# Refining a helical minibinder against an ACT domain

The starting design was an 82-residue helical minibinder that lay with its second and third helices against an ACT domain-containing protein from Halobacteria. All structures and effects described here are predictions, with no binding measurements behind them.

Target sequence: MSVQLARLADASMTVAVSRAAPGDLAAGVETKLSRIDGVRAVESQELCGLQPGLNDVAVEVEVTLALDADLPDEPSAVADALEDAFGVSAVTVEATRGVPPDPADGAAADVV

Starting binder sequence: PSLREAEERYERGRRLMARLKREGLSASDIGEVQDVALDLAEALQYVPELSPAERRGFRRGYREVMAALRRLLRMERAAAAQ

Modelled complex:
Amino acid sequence: MSVQLARLADASMTVAVSRAAPGDLAAGVETKLSRIDGVRAVESQELCGLQPGLNDVAVEVEVTLALDADLPDEPSAVADALEDAFGVSAVTVEATRGVPPDPADGAAADVV
Amino acid sequence: PSLREAEERYERGRRLMARLKREGLSASDIGEVQDVALDLAEALQYVPELSPAERRGFRRGYREVMAALRRLLRMERAAAAQ
Repeated sequence: MSVQLARLADASMTVAVSRAAPGDLAAGVETKLSRIDGVRAVESQELCGLQPGLNDVAVEVEVTLALDADLPDEPSAVADALEDAFGVSAVTVEATRGVPPDPADGAAADVV
Repeated sequence: PSLREAEERYERGRRLMARLKREGLSASDIGEVQDVALDLAEALQYVPELSPAERRGFRRGYREVMAALRRLLRMERAAAAQ
């Protein structure tokens, strides 16, 4: 039994969100990324820039994604997988790591 | 957008920020702040006639509006996380 329940990826990317979509652009980004095969959740998101287009907005974001363990470990392979999604481009994956369910946010994690 | 339209967008952004400073931030402001950020981004991308000084002012205004937007979204996210 693996002690790793999730893998996290810190990434930057550009995500196209329809101008007509309900809610704010950050909600649109989260919805689109959460639908990608292999993405379990968007753990955090920071808007970095907006590039308005005719029918959509290209939203530049920095994200932390929770990923299925089935995805490759290599950052470039994760980036390639994310770019396969419609409307996702310019992906740079900074790092991936296996993480127990404890958040990195100030909590101490014990090796079991 | 024309130079005049860009100036109108800048002034709307300035009025918005003055109001938010006076009244405080509320999650109900996300839509309006987002629209102003988009308008300023569009002006910066597509109005080549801005002088260097004007462009610096627009970038400063854009950054201020974007900072407010990011803060509003953090507030919304924190409320959703419970």

On helix 2, binder I30 and Q34 rested on target D24, L38 lay against target L25, L50 and V57, and A41 and E42 met target P52. Helix 3 followed the target strand from Q45 to L50, where binder Y62, R70 and R77 formed hydrogen bonds to the backbone.

## The two contact helices

The predicted outcome of I30→L/R70→Y was a large loss of binding. Binder I30 had touched target D24, while R70 had lain along target E46 and L47 and hydrogen-bonded to the L47 backbone. A rigid tyrosine may be unable to copy that flexible reach, but the variant could not be placed reliably, and either mutation could be responsible.

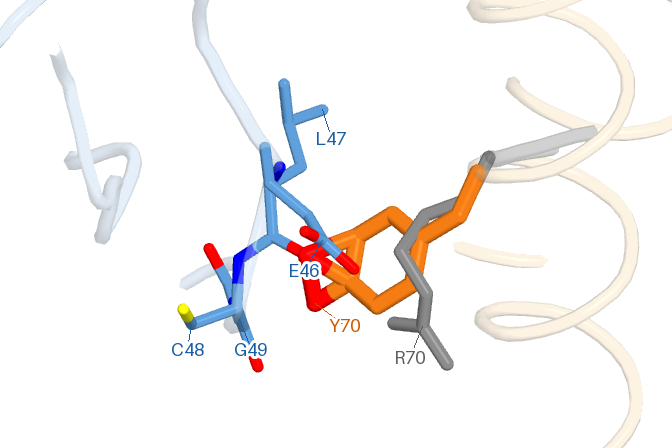
R70→Y near target E46, L47 and C48, with the old side chain gray, the new one orange and target residues blue. Only one of the repeated predictions is pictured each time, with dashes for its possible hydrogen bonds; the description keeps to bonds found in a majority of the models.

A41→W/E42→W was flagged as probably far looser than the running best. Both binder positions had rested against target P52, and no dependable complex emerged after the change. Tryptophan often stacks well on proline, but two such large rings plausibly overcrowded this spot.

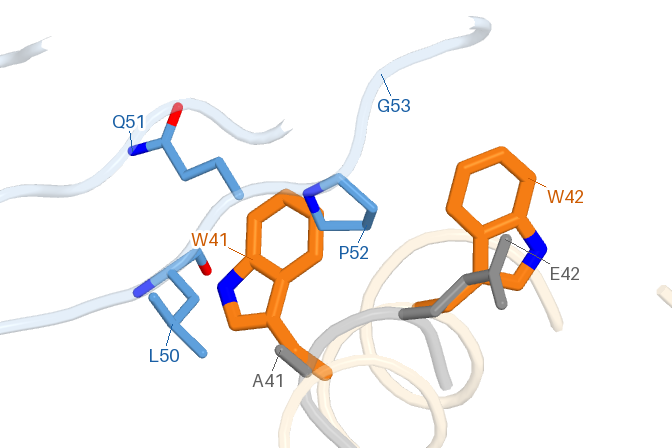
A41→W/E42→W beside target L50, Q51, P52 and G53.

For the R74→W/E76→P variant, binding probably deteriorated sharply. Binder R74 had formed a salt bridge with target E46, whereas E76 had sat near the like-charged target D24. The new binding mode was uncertain. Losing the bridge and putting proline, which lacks a backbone NH, into a helix could each have outweighed any relief from repulsion.

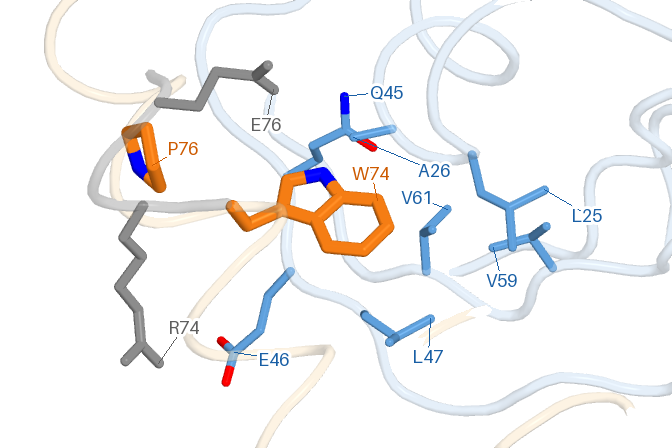
R74→W/E76→P with target L25, A26, Q45, E46 and L47 among the residues drawn.

L72→A brought a predicted gain in binding and became the running best. Neither side chain at this helix 3 position kept in contact with the target, although binder M66 gained packing against target L47. The helix may have settled differently, but the contacts offer no direct explanation.

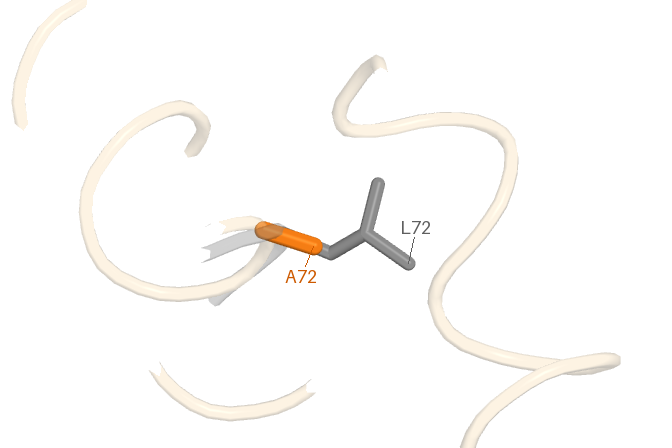
L72→A, with no target residue near enough to draw.

## The target strand and its flanks

M66→Y came out as probably much looser than the running best, which now carried A72. Binder M66 had fitted against target L47, G49 and L50, and the variant found no convincing placement. This single mutation suggests that the shallow, nonpolar patch suited pliable methionine better than a stiff ring with a hydroxyl group.

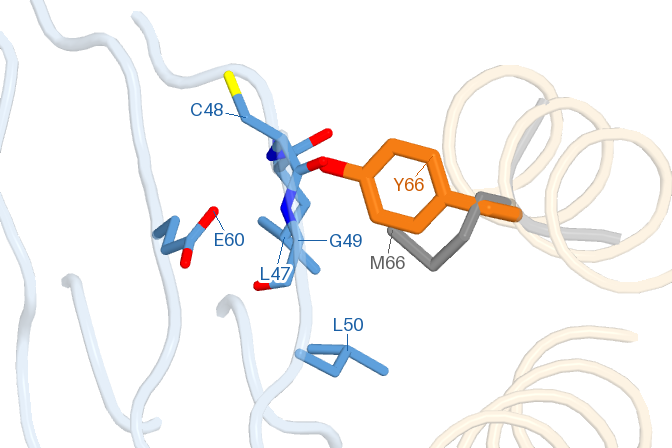
M66→Y, overlaid on the earlier design's pose, near target L47, C48, G49 and L50.

With A37→R/R70→L, binding probably weakened greatly. Binder A37 had only grazed target L50, and R70 had supplied packing and a hydrogen bond at target L47. Leucine's side chain cannot form that bond, and arginine at 37 may have been too bulky. Without a trustworthy model of the complex, the cause stayed open.

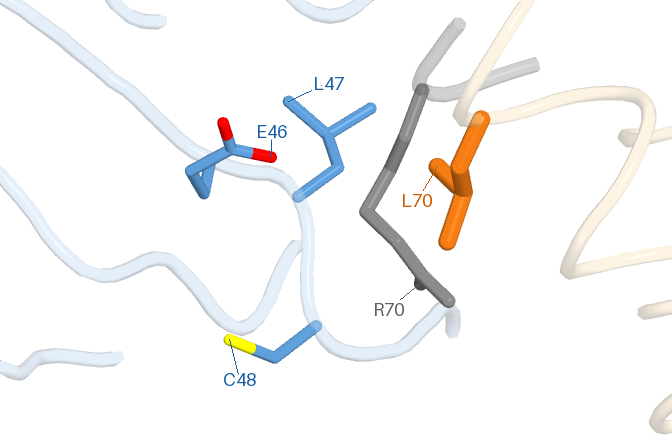
R70→L, overlaid on the earlier design's pose, beside target E46, L47 and C48.

The computed result of Q45→S/Y46→R was a large drop in binding. In the running best, both of these binder helix 2 residues hydrogen-bonded to the backbone of target P52. Serine made no lasting contact, and arginine merely brushed the proline. Removing both bonds together may have loosened this end of the interface.

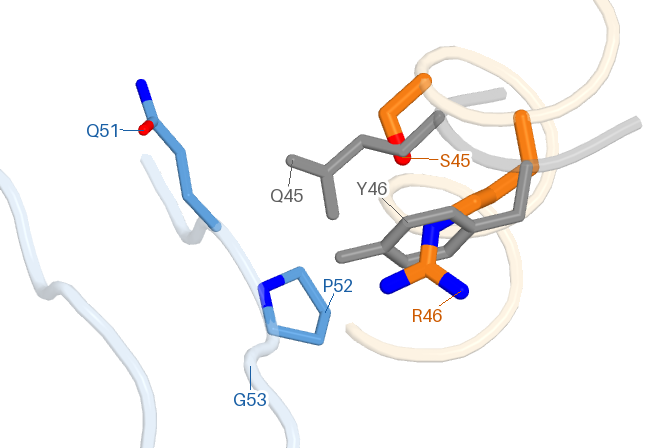
Q45→S/Y46→R next to target Q51, P52 and G53.

R70→E/E76→D registered as probably far looser than the running best. Binder E70 retained a hydrogen bond to the target L47 backbone but lost arginine's packing, and D76 had no persistent target contact. Keeping that bond was therefore not enough. A new negative charge near target E46 may also have hurt, though neither mutation was tested alone.

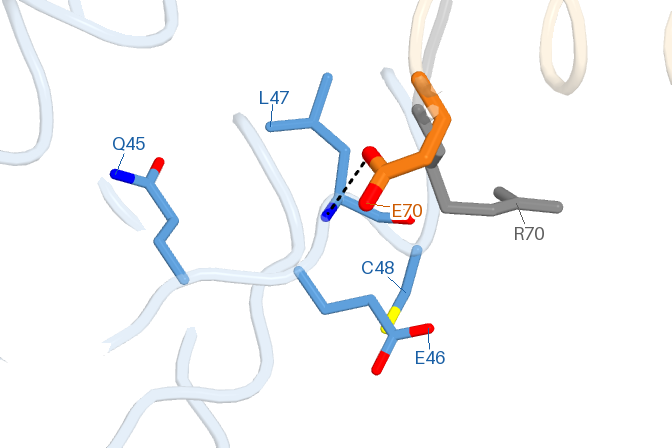
R70→E alongside target Q45, E46, L47 and C48.

For A37→E/L73→P, binding probably fell steeply. Binder L73 had nestled against target A26 and L47, while A37 lay at the edge of target L50. The variant's position on the target was unresolved. Proline could have both disrupted helix 3 and spoiled a hydrophobic contact, although burying glutamate at 37 might also have been costly.

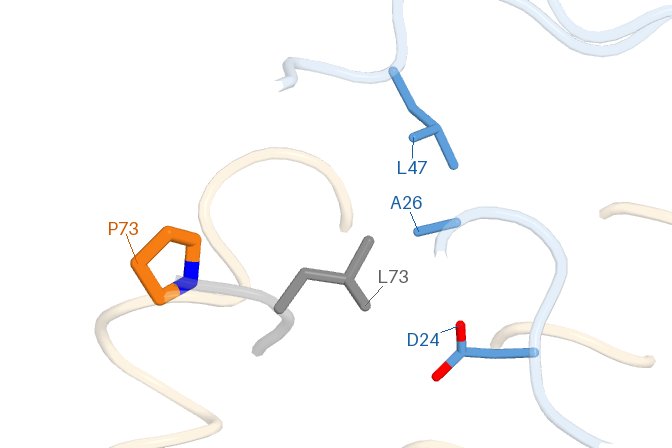
L73→P, overlaid on the earlier design's pose, near target D24, A26 and L47.

The expected outcome of I30→L/R77→H was a severe loss of binding, and no reliable arrangement was found. Binder I30 had packed against target D24, while R77 had no stable contact in this running best. Both variants containing L30 fared badly, hinting that isoleucine's shape mattered, but each included a second mutation.

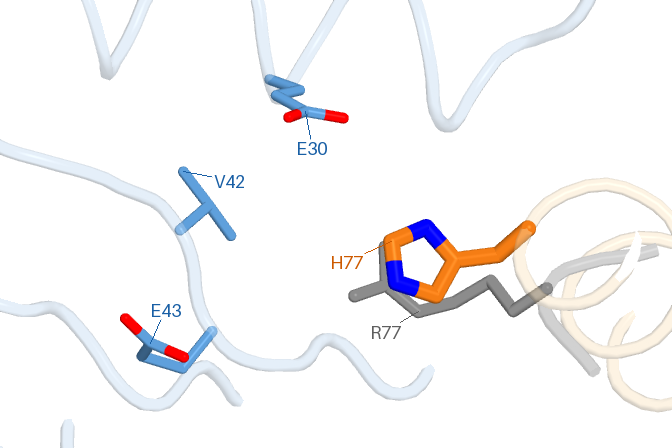
R77→H with target E30, V42 and E43.

R14→E/L73→D was marked as probably much looser than the running best. Binder position 14, on helix 1, stayed clear of the target before and after. D73 only skimmed target A26 and Q45, giving up leucine's packing on A26 and L47, while binder L69 came against target L47. A short, charged side chain was plausibly a poor match for this nonpolar site.

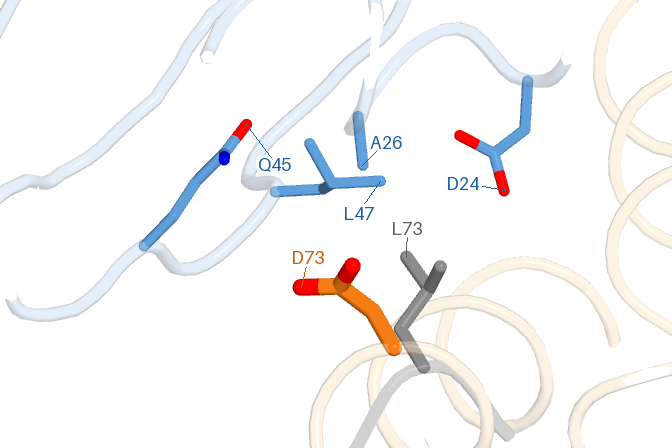
L73→D among target D24, A26, Q45 and L47.

In the R70→F/R74→L variant, binding probably deteriorated substantially. Binder F70 leaned on target E46 and no longer held target L47, L74 lost the salt bridge to target E46, and L73 gained a contact with target D24. Hydrophobic side chains apparently could not replace this pair of arginines along an acidic strand with exposed backbone.

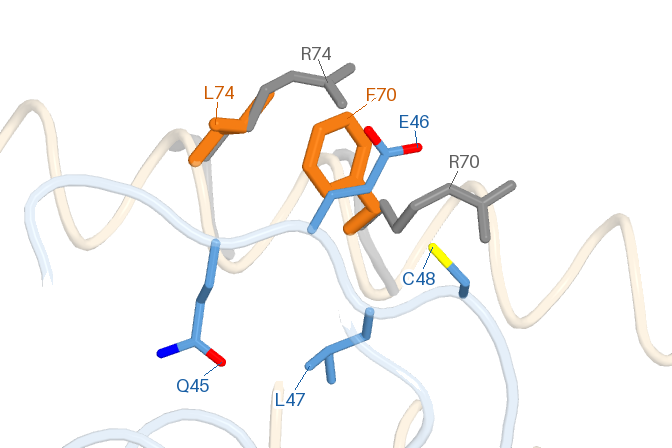
R70→F/R74→L facing target Q45, E46, L47 and C48.

## The rim and the outer surface

The predicted outcome of R59→E/E76→R was a gain in binding, and both mutations were carried into the new running best. Binder position 59 made no sustained target contact in either form. At 76, a glutamate near the like-charged target D24 became an arginine that formed a salt bridge with it, and binder R77 gained packing on target S44. Turning repulsion into attraction is the likeliest explanation, though a contribution from E59 cannot be excluded.

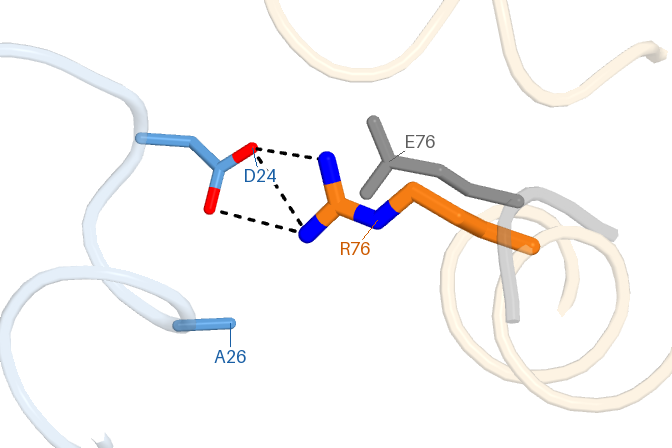
E76→R beside target D24 and A26.

Y46→S was probably indistinguishable from the running best and was not kept. Binder position 46 lost its hydrogen bond to the target P52 backbone, but binder Q45 picked one up, leaving target Q51. Binder E42 also lost its packing on target P52 and its salt bridge with target R19. Glutamine may have compensated for tyrosine, which would fit the large predicted loss when both were replaced.

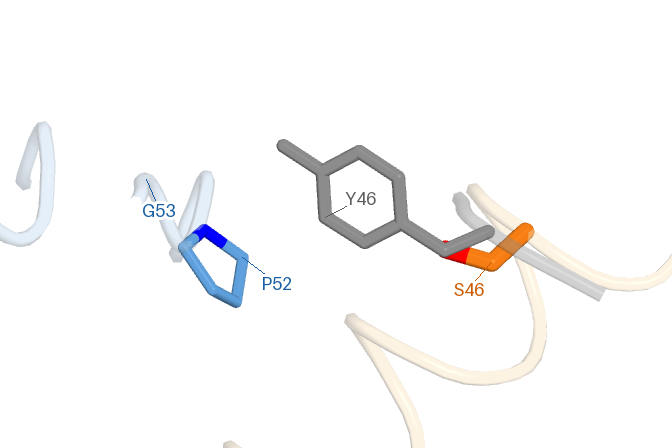
Y46→S near target P52 and G53.

For the R14→E variant, binding probably persisted unchanged, so the running best stood. Neither side chain at this binder position engaged the target. That points to L73→D as the damaging half of the earlier pair, although the two tests used slightly different backgrounds.

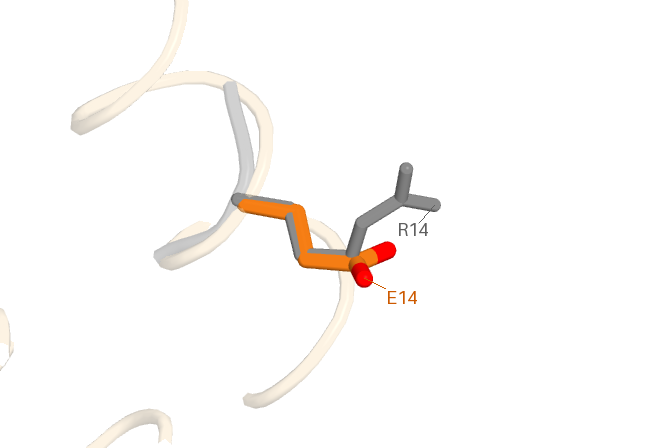
R14→E, with no target residue within drawing range.

R9→W/L25→V produced no real change in predicted binding and was not adopted. These binder positions, in helix 1 and a loop, had no regular target contact before or after. Elsewhere, binder Q45 gained a hydrogen bond to the target P52 backbone, while E42 lost its packing on target P52 and R77 its packing on target S44. These edge contacts seemed able to shift at little net cost.

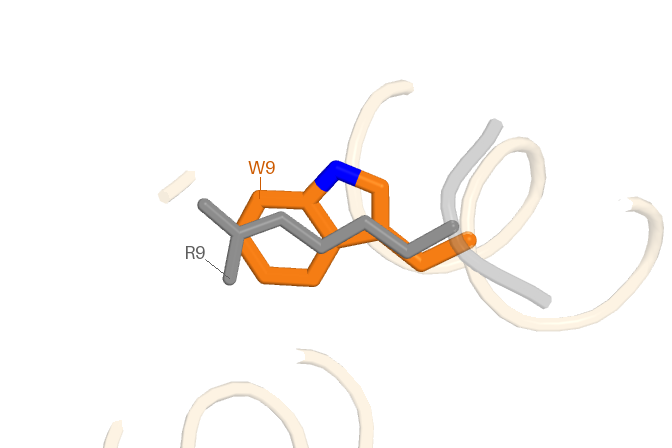
R9→W, with no target residue close enough to show.

## The whole interface

The best design overall carried R59→E/L72→A/E76→R. It was predicted to bind far better than the starting design, and its interface was modelled with confidence.

Final binder sequence: PSLREAEERYERGRRLMARLKREGLSASDIGEVQDVALDLAEALQYVPELSPAERRGFERGYREVMAALRRALRMRRAAAAQ

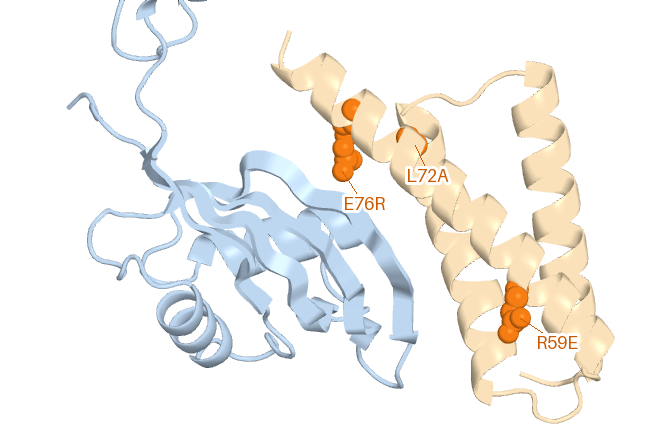
The final complex, with the target pale blue, the binder pale orange and the side chains at R59→E/L72→A/E76→R as orange spheres.

The predictions favored a nonpolar centre, with binder L38 against target L25, L50 and V57, flexible M66 across target L47, G49 and L50, and L73 against target A26 and L47. Around it, they favored side chains long enough to hydrogen-bond to the target backbone: binder Q34 to target L25, Y62 to L50, R70 to L47, R77 to Q45, and Y46 or Q45 to P52. The target's acidic residues were best matched by arginines, with binder R74 facing target E46 and R76 facing target D24. Away from the contacts, alanine was preferred to leucine at binder position 72.

The predictions disfavored tyrosine at binder position 66 and, mostly on evidence from paired mutations, aspartate at 73, proline within helix 3, tryptophans at both 41 and 42, and the loss of both hydrogen bonds to target P52. They also argued for keeping binder I30 and A37, and especially R70, since every variant that replaced it was predicted to bind far more weakly.